A nanobody against a Deinococcus DUF3168 domain-containing protein

The starting design was a 125-residue nanobody, modelled with its CDR2 loop against the strands of a DUF3168 domain-containing protein from Deinococcus. All structures and binding effects below are model predictions, and experiments might show something different.

Target sequence: MPDPRGSGAAAVSIAQDLHDRLRAALPPQVPVLLPEQFNVPLDAAPLDVQGRPAVGKGERGLGLYLQQHPQGYVQVYDPQPIMTTSGMYDEHWATVDAIAATDAAADALLVLVRRTLGGTPRTGGRTKVTTPPRITREPGSVRISIQFSVRTAHPR

Starting nanobody: QVQLQESGGGLVQPGSSLRLSCAASGFTFDDYDMHWVRQAPGKGPEWVSIIRDGIGAKNYATSVKGRFSISRDNPSKTLYLQMNSLRPEDSAVYYCARSKFGLPPGYLIRNADYRGQGTQVTVSS

The predicted pose of the binder on its target:
Amino acid sequence: MPDPRGSGAAAVSIAQDLHDRLRAALPPQVPVLLPEQFNVPLDAAPLDVQGRPAVGKGERGLGLYLQQHPQGYVQVYDPQPIMTTSGMYDEHWATVDAIAATDAAADALLVLVRRTLGGTPRTGGRTKVTTPPRITREPGSVRISIQFSVRTAHPR
Amino acid sequence: QVQLQESGGGLVQPGSSLRLSCAASGFTFDDYDMHWVRQAPGKGPEWVSIIRDGIGAKNYATSVKGRFSISRDNPSKTLYLQMNSLRPEDSAVYYCARSKFGLPPGYLIRNADYRGQGTQVTVSS
Repeated sequence: MPDPRGSGAAAVSIAQDLHDRLRAALPPQVPVLLPEQFNVPLDAAPLDVQGRPAVGKGERGLGLYLQQHPQGYVQVYDPQPIMTTSGMYDEHWATVDAIAATDAAADALLVLVRRTLGGTPRTGGRTKVTTPPRITREPGSVRISIQFSVRTAHPR
Repeated sequence: QVQLQESGGGLVQPGSSLRLSCAASGFTFDDYDMHWVRQAPGKGPEWVSIIRDGIGAKNYATSVKGRFSISRDNPSKTLYLQMNSLRPEDSAVYYCARSKFGLPPGYLIRNADYRGQGTQVTVSS
């Protein structure tokens, strides 16, 4: 992430804003990863009994990462532009994954992510859940994907 | 039989654009996350970008963000990489790859069941 310029005038990216809101709302033990950090969990190496990286076919570190983070983690994706409303605001779709070793942990993260990023029409929230959660299961891991509509005002 | 065939590489000058394509067959394209990965001579594999199944979420490596754009067309079973503002350090063999989540880029490159044969991109003056 380039260093933002400026006192008070600089805007954070949508991805950074989503990350910061999730970081504030989620337990400190739950990592919230920026889009650029996509490979961090996959690059984690298994550890041996002495705490050193284990050798072997441990090309996949996700299992170790989820062992170290039993409440799971959250991955933010780069927002996709959808539309511009006539000089008023831009709309993006943003996706967030809740990833954990068990359904229970992933479901708990889903609740917190939806609570944090969900809006109501009456309150005019900047983000709204737009689709039902999508679940992908692999041995030892669960990914629940959640899409949000994000609106950003044009500068006046 | 699973097949991934990359195309669109070539020799270009710095600052140029290229569009890579990847034609897929022999599997349910819509159900897979799709990646671009690259490998320069004498270097390890480098993940470039992902586009998710179904929902189309995307991520990019820091080295290419803002210059590259990944897309997919599920009806035609084709994955694309639009590369703008090419630099000499982008020179590499580019592979498309399919995955369910949780597979690292080195595994994808080493296991031909998950990737195509690659297309060479060379950026030089």

Residues are numbered sequentially along each chain, without an antibody scheme. In CDR2, Arg52, Ala57 and Asn59 gathered around target Tyr77, while Ile50 and framework Trp47 covered target Phe38. In CDR3, Phe101 lay against target Leu62, Ile99, Glu138, Ser141 and Arg143. Salt bridges joined nanobody Asp33 to target Arg143, and nanobody Lys65 to target Glu36 and Asp78. Each round altered the best nanobody so far, called the parent sequence. Changes always came in groups, so their individual effects could only be inferred.

Round 1 combined R52T and L103F and was favored by the calculation. Arg52 had formed a salt bridge with target Asp97 but also sat near the like charge of target Arg143. The smaller, neutral Thr52 stayed on target Tyr77, and nanobody Asp53 now paired with that arginine, suggesting relief of repulsion. Phe103 rested on target Arg60 as leucine had. Both changes entered the parent sequence.

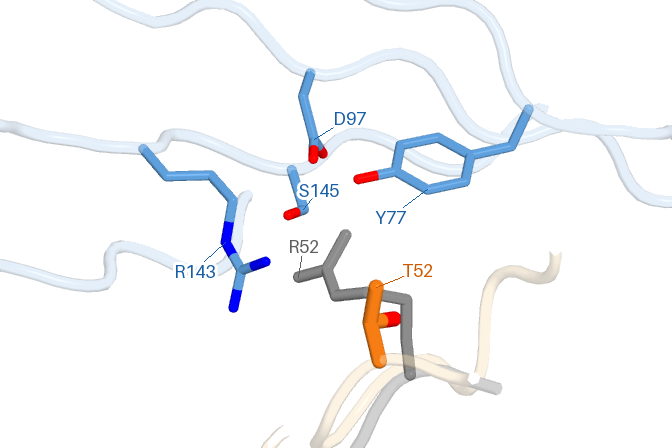
R52T beside target Tyr77, Asp97 and Arg143, with the old side chain gray, the new one orange and target residues blue. Throughout, dashed lines are the polar contacts of just the one model drawn; the text counts only contacts that most of the models share.

Round 2, with I50L, K58N and Y107L, was far inferior by the score. Asn58 kept the backbone hydrogen bond to target Asp78 but lost contact with target Gln80. Leu50 and Leu107 retained their partners, target Phe38 and Pro53, while nanobody Trp47 and Ile55 each lost some packing. The changes were dropped.

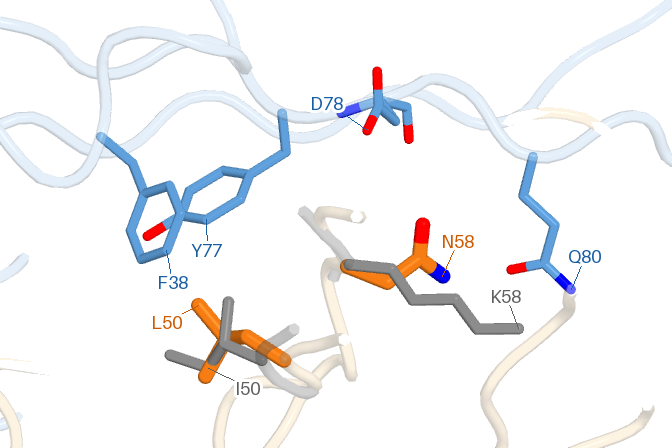
K58N and I50L with target Phe38, Asp78 and Gln80.

In round 3, P105Y and R110E were predicted to be harmful. Tyr105 traded proline's contacts with target Asn39 and Leu42 for Phe38. Glu110 left target Gly51 and formed a salt bridge with target Arg60, which apparently did not make up for the losses. The parent sequence stood.

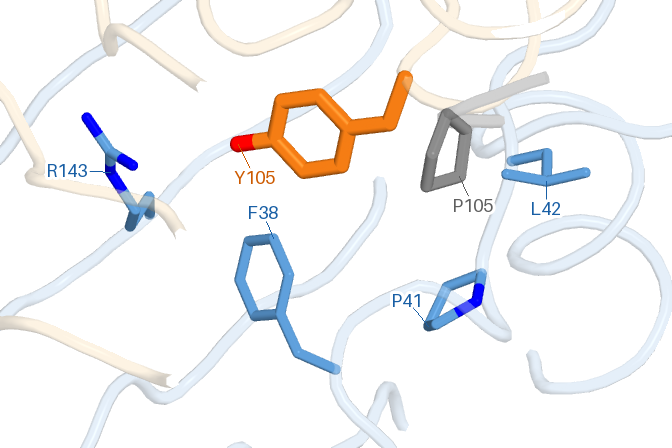
P105Y near target Phe38 and Leu42, with the old binder laid onto the new pose.

Round 4 introduced A57M, F103W and P104I, which the calculation strongly disfavored. Ala57 had nestled against target Tyr77 and Thr95, and Phe103 and Pro104 against target Arg60. All three replacements added bulk, but the variant could not be placed reliably, leaving crowding only a guess. None was kept.

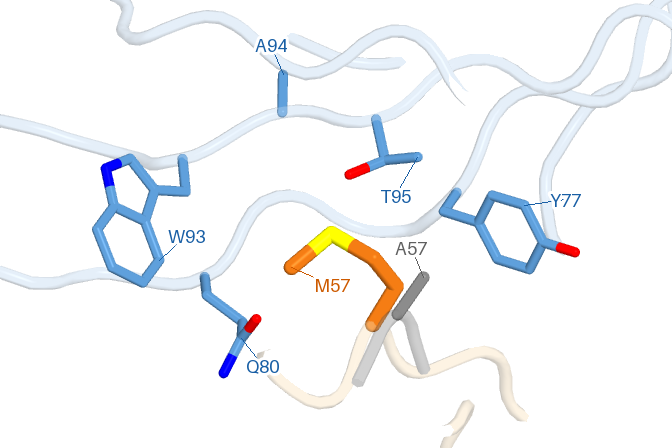
A57M with target Tyr77, Trp93 and Thr95.

Round 5 paired D53G with I55F and was predicted to be harmless, though no improvement. Glycine gave up salt bridges to target Arg134 and Arg143, while nanobody Asp31 picked up the former. Phe55 left target Thr95 but reached Thr131 and Ile146. Gains and losses may have cancelled, and the parent sequence remained.

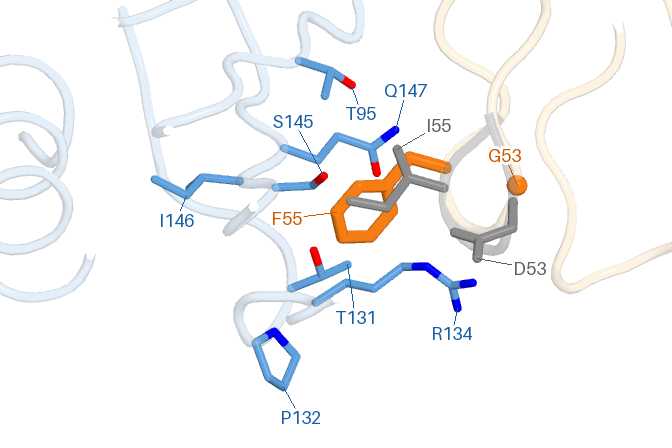
I55F and D53G with target Thr131, Arg134 and Ile146.

Round 6 brought I50S, N59V and R110Y, and the result was far inferior by the score. Val59 preserved its packing but lacked asparagine's amide for hydrogen bonding to the backbone of target Asp78. Ser50 offered target Phe38 less nonpolar surface, and Tyr110 left target Gly51 to graze Arg60. The nanobody also shifted on the target. The set was discarded.

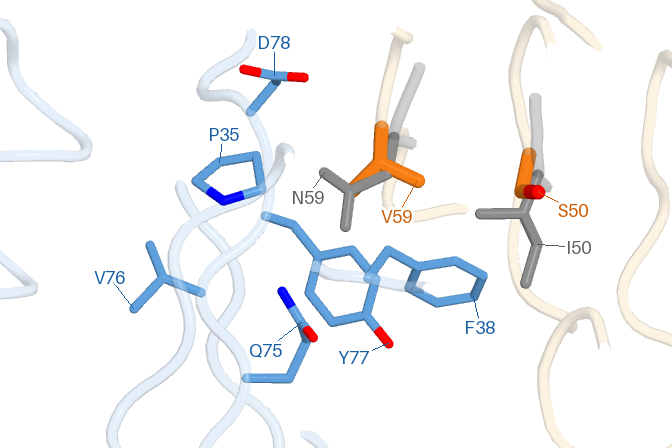
N59V and I50S with target Phe38, Tyr77 and Asp78.

In round 7, D53W and P104K were disfavored by the calculation. Trp53 lay against target Arg134 and hydrogen bonded to target Thr136, at the expense of the aspartate's salt bridges. Lys104 contacted target Leu42 instead of Arg60, and nanobody Asn59 slipped off target Phe38. The contacts did not single out a cause, and neither change was retained.

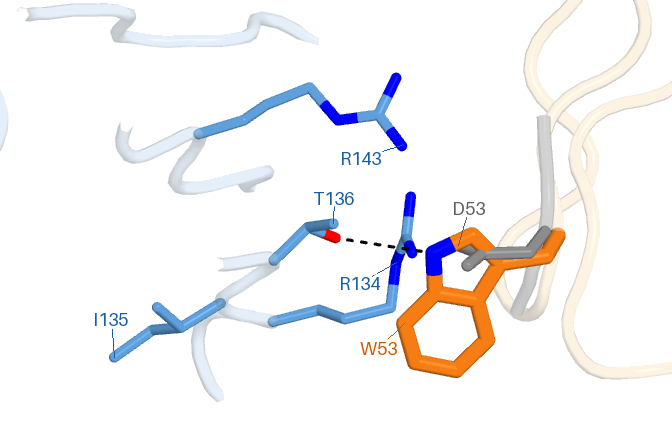
D53W with target Arg134, Thr136 and Arg143.

Round 8 tested I55G, K100S and Y107L, together predicted to be very harmful. Ile55 had covered target Thr95, Arg134, Ser145 and Gln147, while Lys100 met target Glu138 and Tyr107 met target Pro53. Shrinking all three may have removed too much packing, though no dependable complex emerged to confirm this. The parent sequence stayed.

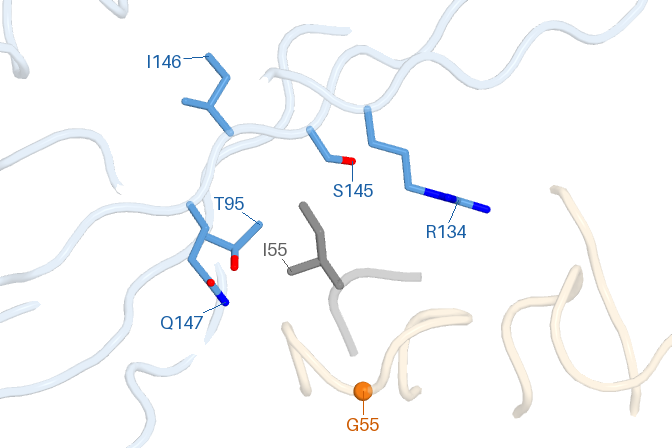
I55G near target Thr95, Arg134 and Ser145, with the variant laid onto the earlier design's pose.

Round 9, T52W with R110Q, was strongly disfavored and set aside. Thr52 had touched target Tyr77, and Arg110 had hydrogen bonded to the backbone of target Gly51. Tryptophan was plausibly too large for its site, but the variant's placement was too uncertain to tell.

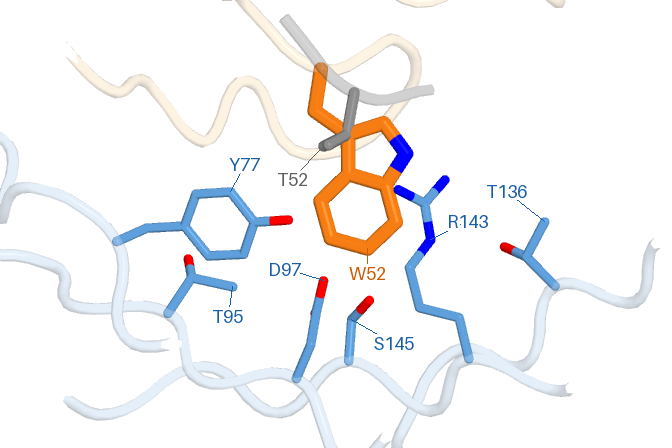
T52W with target Tyr77, Asp97 and Arg143.

In round 10, T52P and P105I were much inferior by the score. Pro105 had sat on the target helix at Asn39 and Leu42. Removing a proline from CDR3 and adding one to CDR2 could have reshaped either loop, although there was no trustworthy bound structure to inspect. Both changes were dropped.

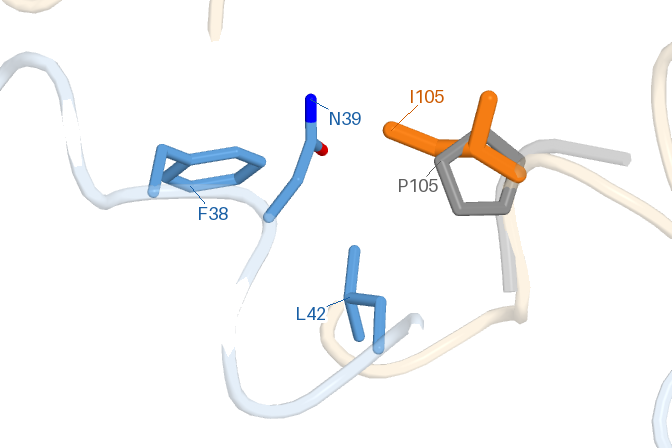
P105I with target Phe38, Asn39 and Leu42.

Round 11 made K58V and G106R, a pair predicted to be helpful. Val58 preserved the backbone hydrogen bond to target Asp78 and, unlike the earlier asparagine, still leaned on target Gln80. Valine's preference for extended backbone may have suited this pairing. Where Gly106 had lacked a stable partner, Arg106 reached target Asp43 and formed a salt bridge. This variant became the parent sequence.

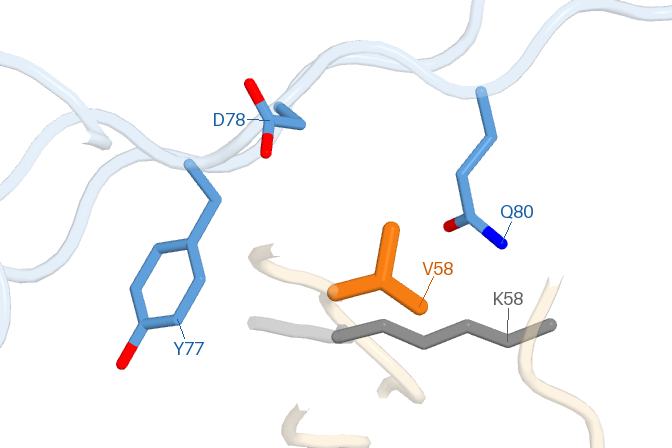
K58V with target Tyr77, Asp78 and Gln80.

Round 12 combined D53S, I55L and P104I and was superior by the score. Ser53 replaced the salt bridges with a hydrogen bond to target Arg143. Leu55 settled against target Arg134, Ser145 and Ile146, leaving Thr95 and Gln147. Ile104 added target Leu42 to the contact with Pro53, and nanobody Phe101 gained target Thr136, Ser141 and Val142. Broader CDR3 packing may have outweighed the lost charge pairs. All three were carried forward, including P104I, which had been rejected in different company in round 4.

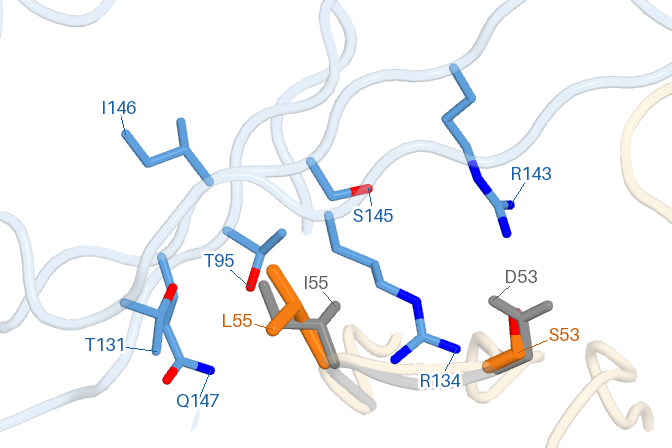
I55L and D53S with target Arg134, Arg143, Ser145 and Ile146.

In round 13, S53T and A57H were predicted to be very harmful. Thr53 lost serine's hydrogen bond and only brushed the target's arginines. His57 gained a hydrogen bond to target Thr95, but nanobody Tyr60 and Lys65 lost contacts with target Asp78, perhaps because the larger ring displaced that segment. The parent sequence was retained.

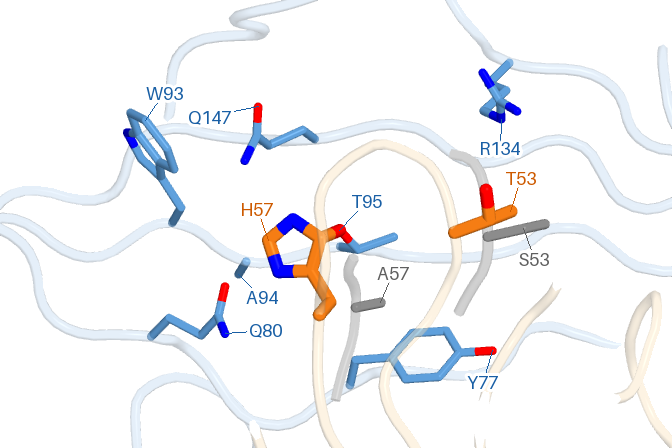
A57H and S53T with target Tyr77, Thr95 and Arg134.

Round 14 tried T52R and A57S, and the calculation heavily disfavored them. Arg52 hydrogen bonded to target Tyr77 but brought positive charge back beside target Arg143, consistent with the repulsion inferred in round 1. Ser57 kept alanine's partners, while nanobody Phe101 lost target Thr136 and Ser141. Neither change was adopted.

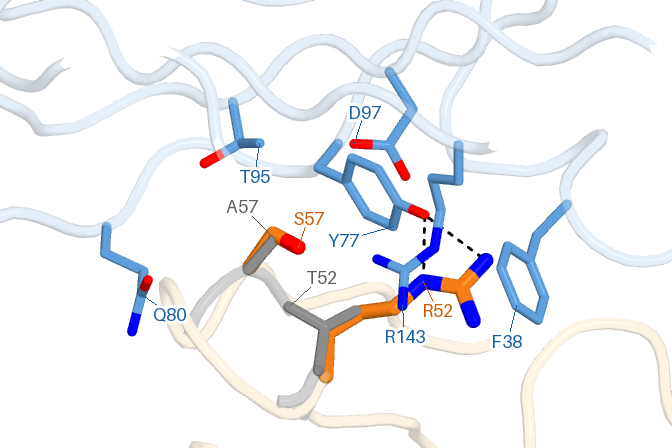
T52R and A57S with target Tyr77, Thr95 and Arg143.

Round 15, with L55I and R106P, was far inferior by the score. Ile55 exchanged target Ile146 for Thr95 and Gln147. Pro106 lost the salt bridge to target Asp43, and nanobody Phe103 moved from target Arg60 to Pro41 and Leu42. Since earlier parent sequences had carried Ile55, the proline seemed the likelier cause. Both were discarded.

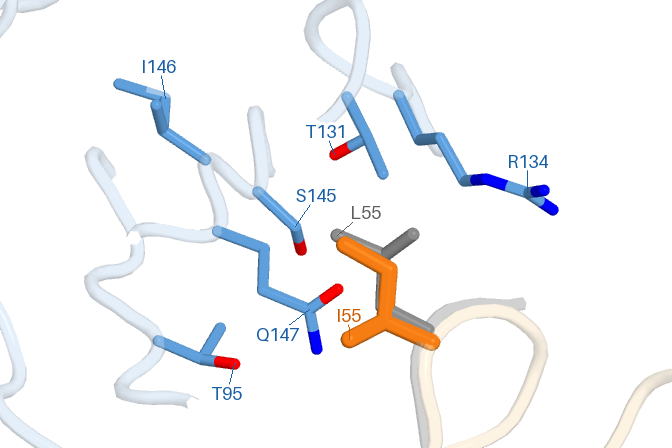
L55I with target Thr95, Arg134, Ile146 and Gln147.

In round 16, T52P and A57P were predicted to be severely harmful and were not kept. Both original residues had contacted target Tyr77. Prolines restrict the backbone and remove its amide hydrogens, so they may have distorted CDR2, but no reliable binding arrangement was found.

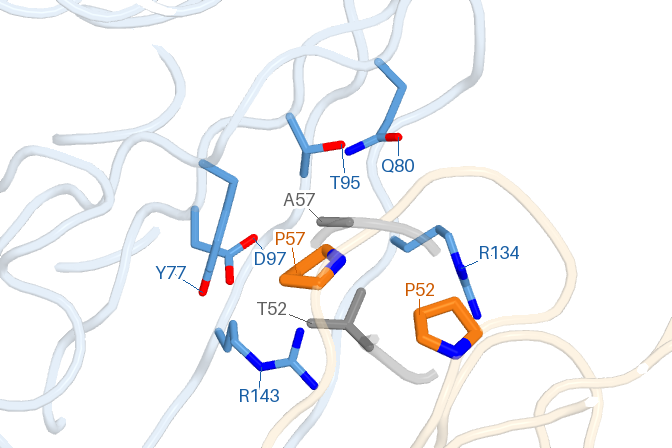
A57P and T52P with target Tyr77, Thr95 and Arg143.

Round 17 joined L55W with N59Y and was strongly disfavored by the calculation. Trp55 reached further, hydrogen bonding to the backbone of target Pro132. Tyr59, however, lost target Tyr77 and the hydrogen bond to target Asp78, and nanobody Trp47 came off target Phe38. As in round 6, losing asparagine's bond may have mattered. The parent sequence was unchanged.

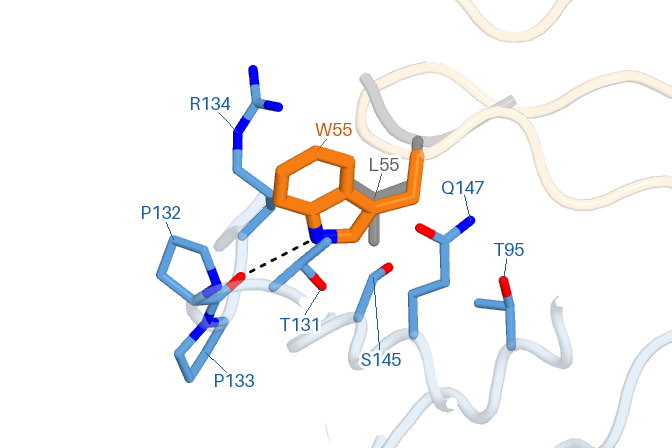
L55W with target Thr131, Pro132 and Arg134.

The best design came from round 12 and carried R52T, D53S, I55L, K58V, L103F, P104I and G106R. It was far superior to the start by the score, with a confidently predicted interface.

Final nanobody: QVQLQESGGGLVQPGSSLRLSCAASGFTFDDYDMHWVRQAPGKGPEWVSIITSGLGAVNYATSVKGRFSISRDNPSKTLYLQMNSLRPEDSAVYYCARSKFGFIPRYLIRNADYRGQGTQVTVSS

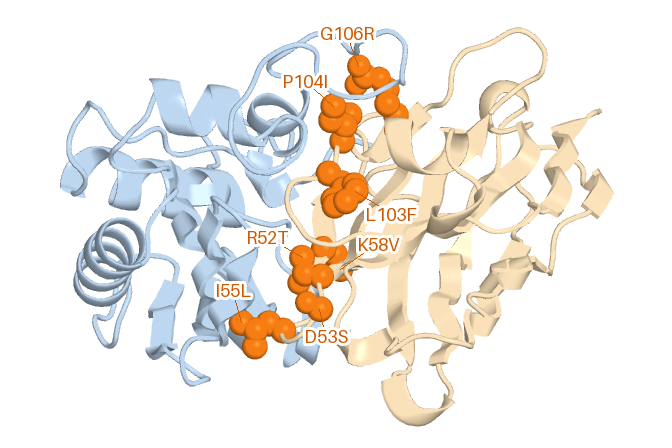
The whole final complex, with the target pale blue, the nanobody pale orange and side chains that differ from the start as orange spheres.

Against this target, the predictions favored a compact CDR2: small, neutral Thr52 and Ala57 on target Tyr77, Ser53 hydrogen bonding to target Arg143, and aliphatic Leu55 against the target's strands. Nanobody Val58, Asn59, Tyr60 and Lys65 held target Asp78, while nonpolar Trp47 and Ile50 covered target Phe38. In CDR3, they favored aromatic Phe101 and Phe103, nonpolar Ile104 and Pro105 on target Leu42, and positive Arg106 opposite target Asp43. Nanobody Asp33, Trp47, Tyr60, Lys65 and Phe101 were never varied, so their value rested on modelled contacts alone.

Although no change was tested singly, the predictions argued against positive charge at nanobody position 52, bulk or proline at 52 and 57, glycine at 55, proline at 106, and replacing Asn59 or Pro105.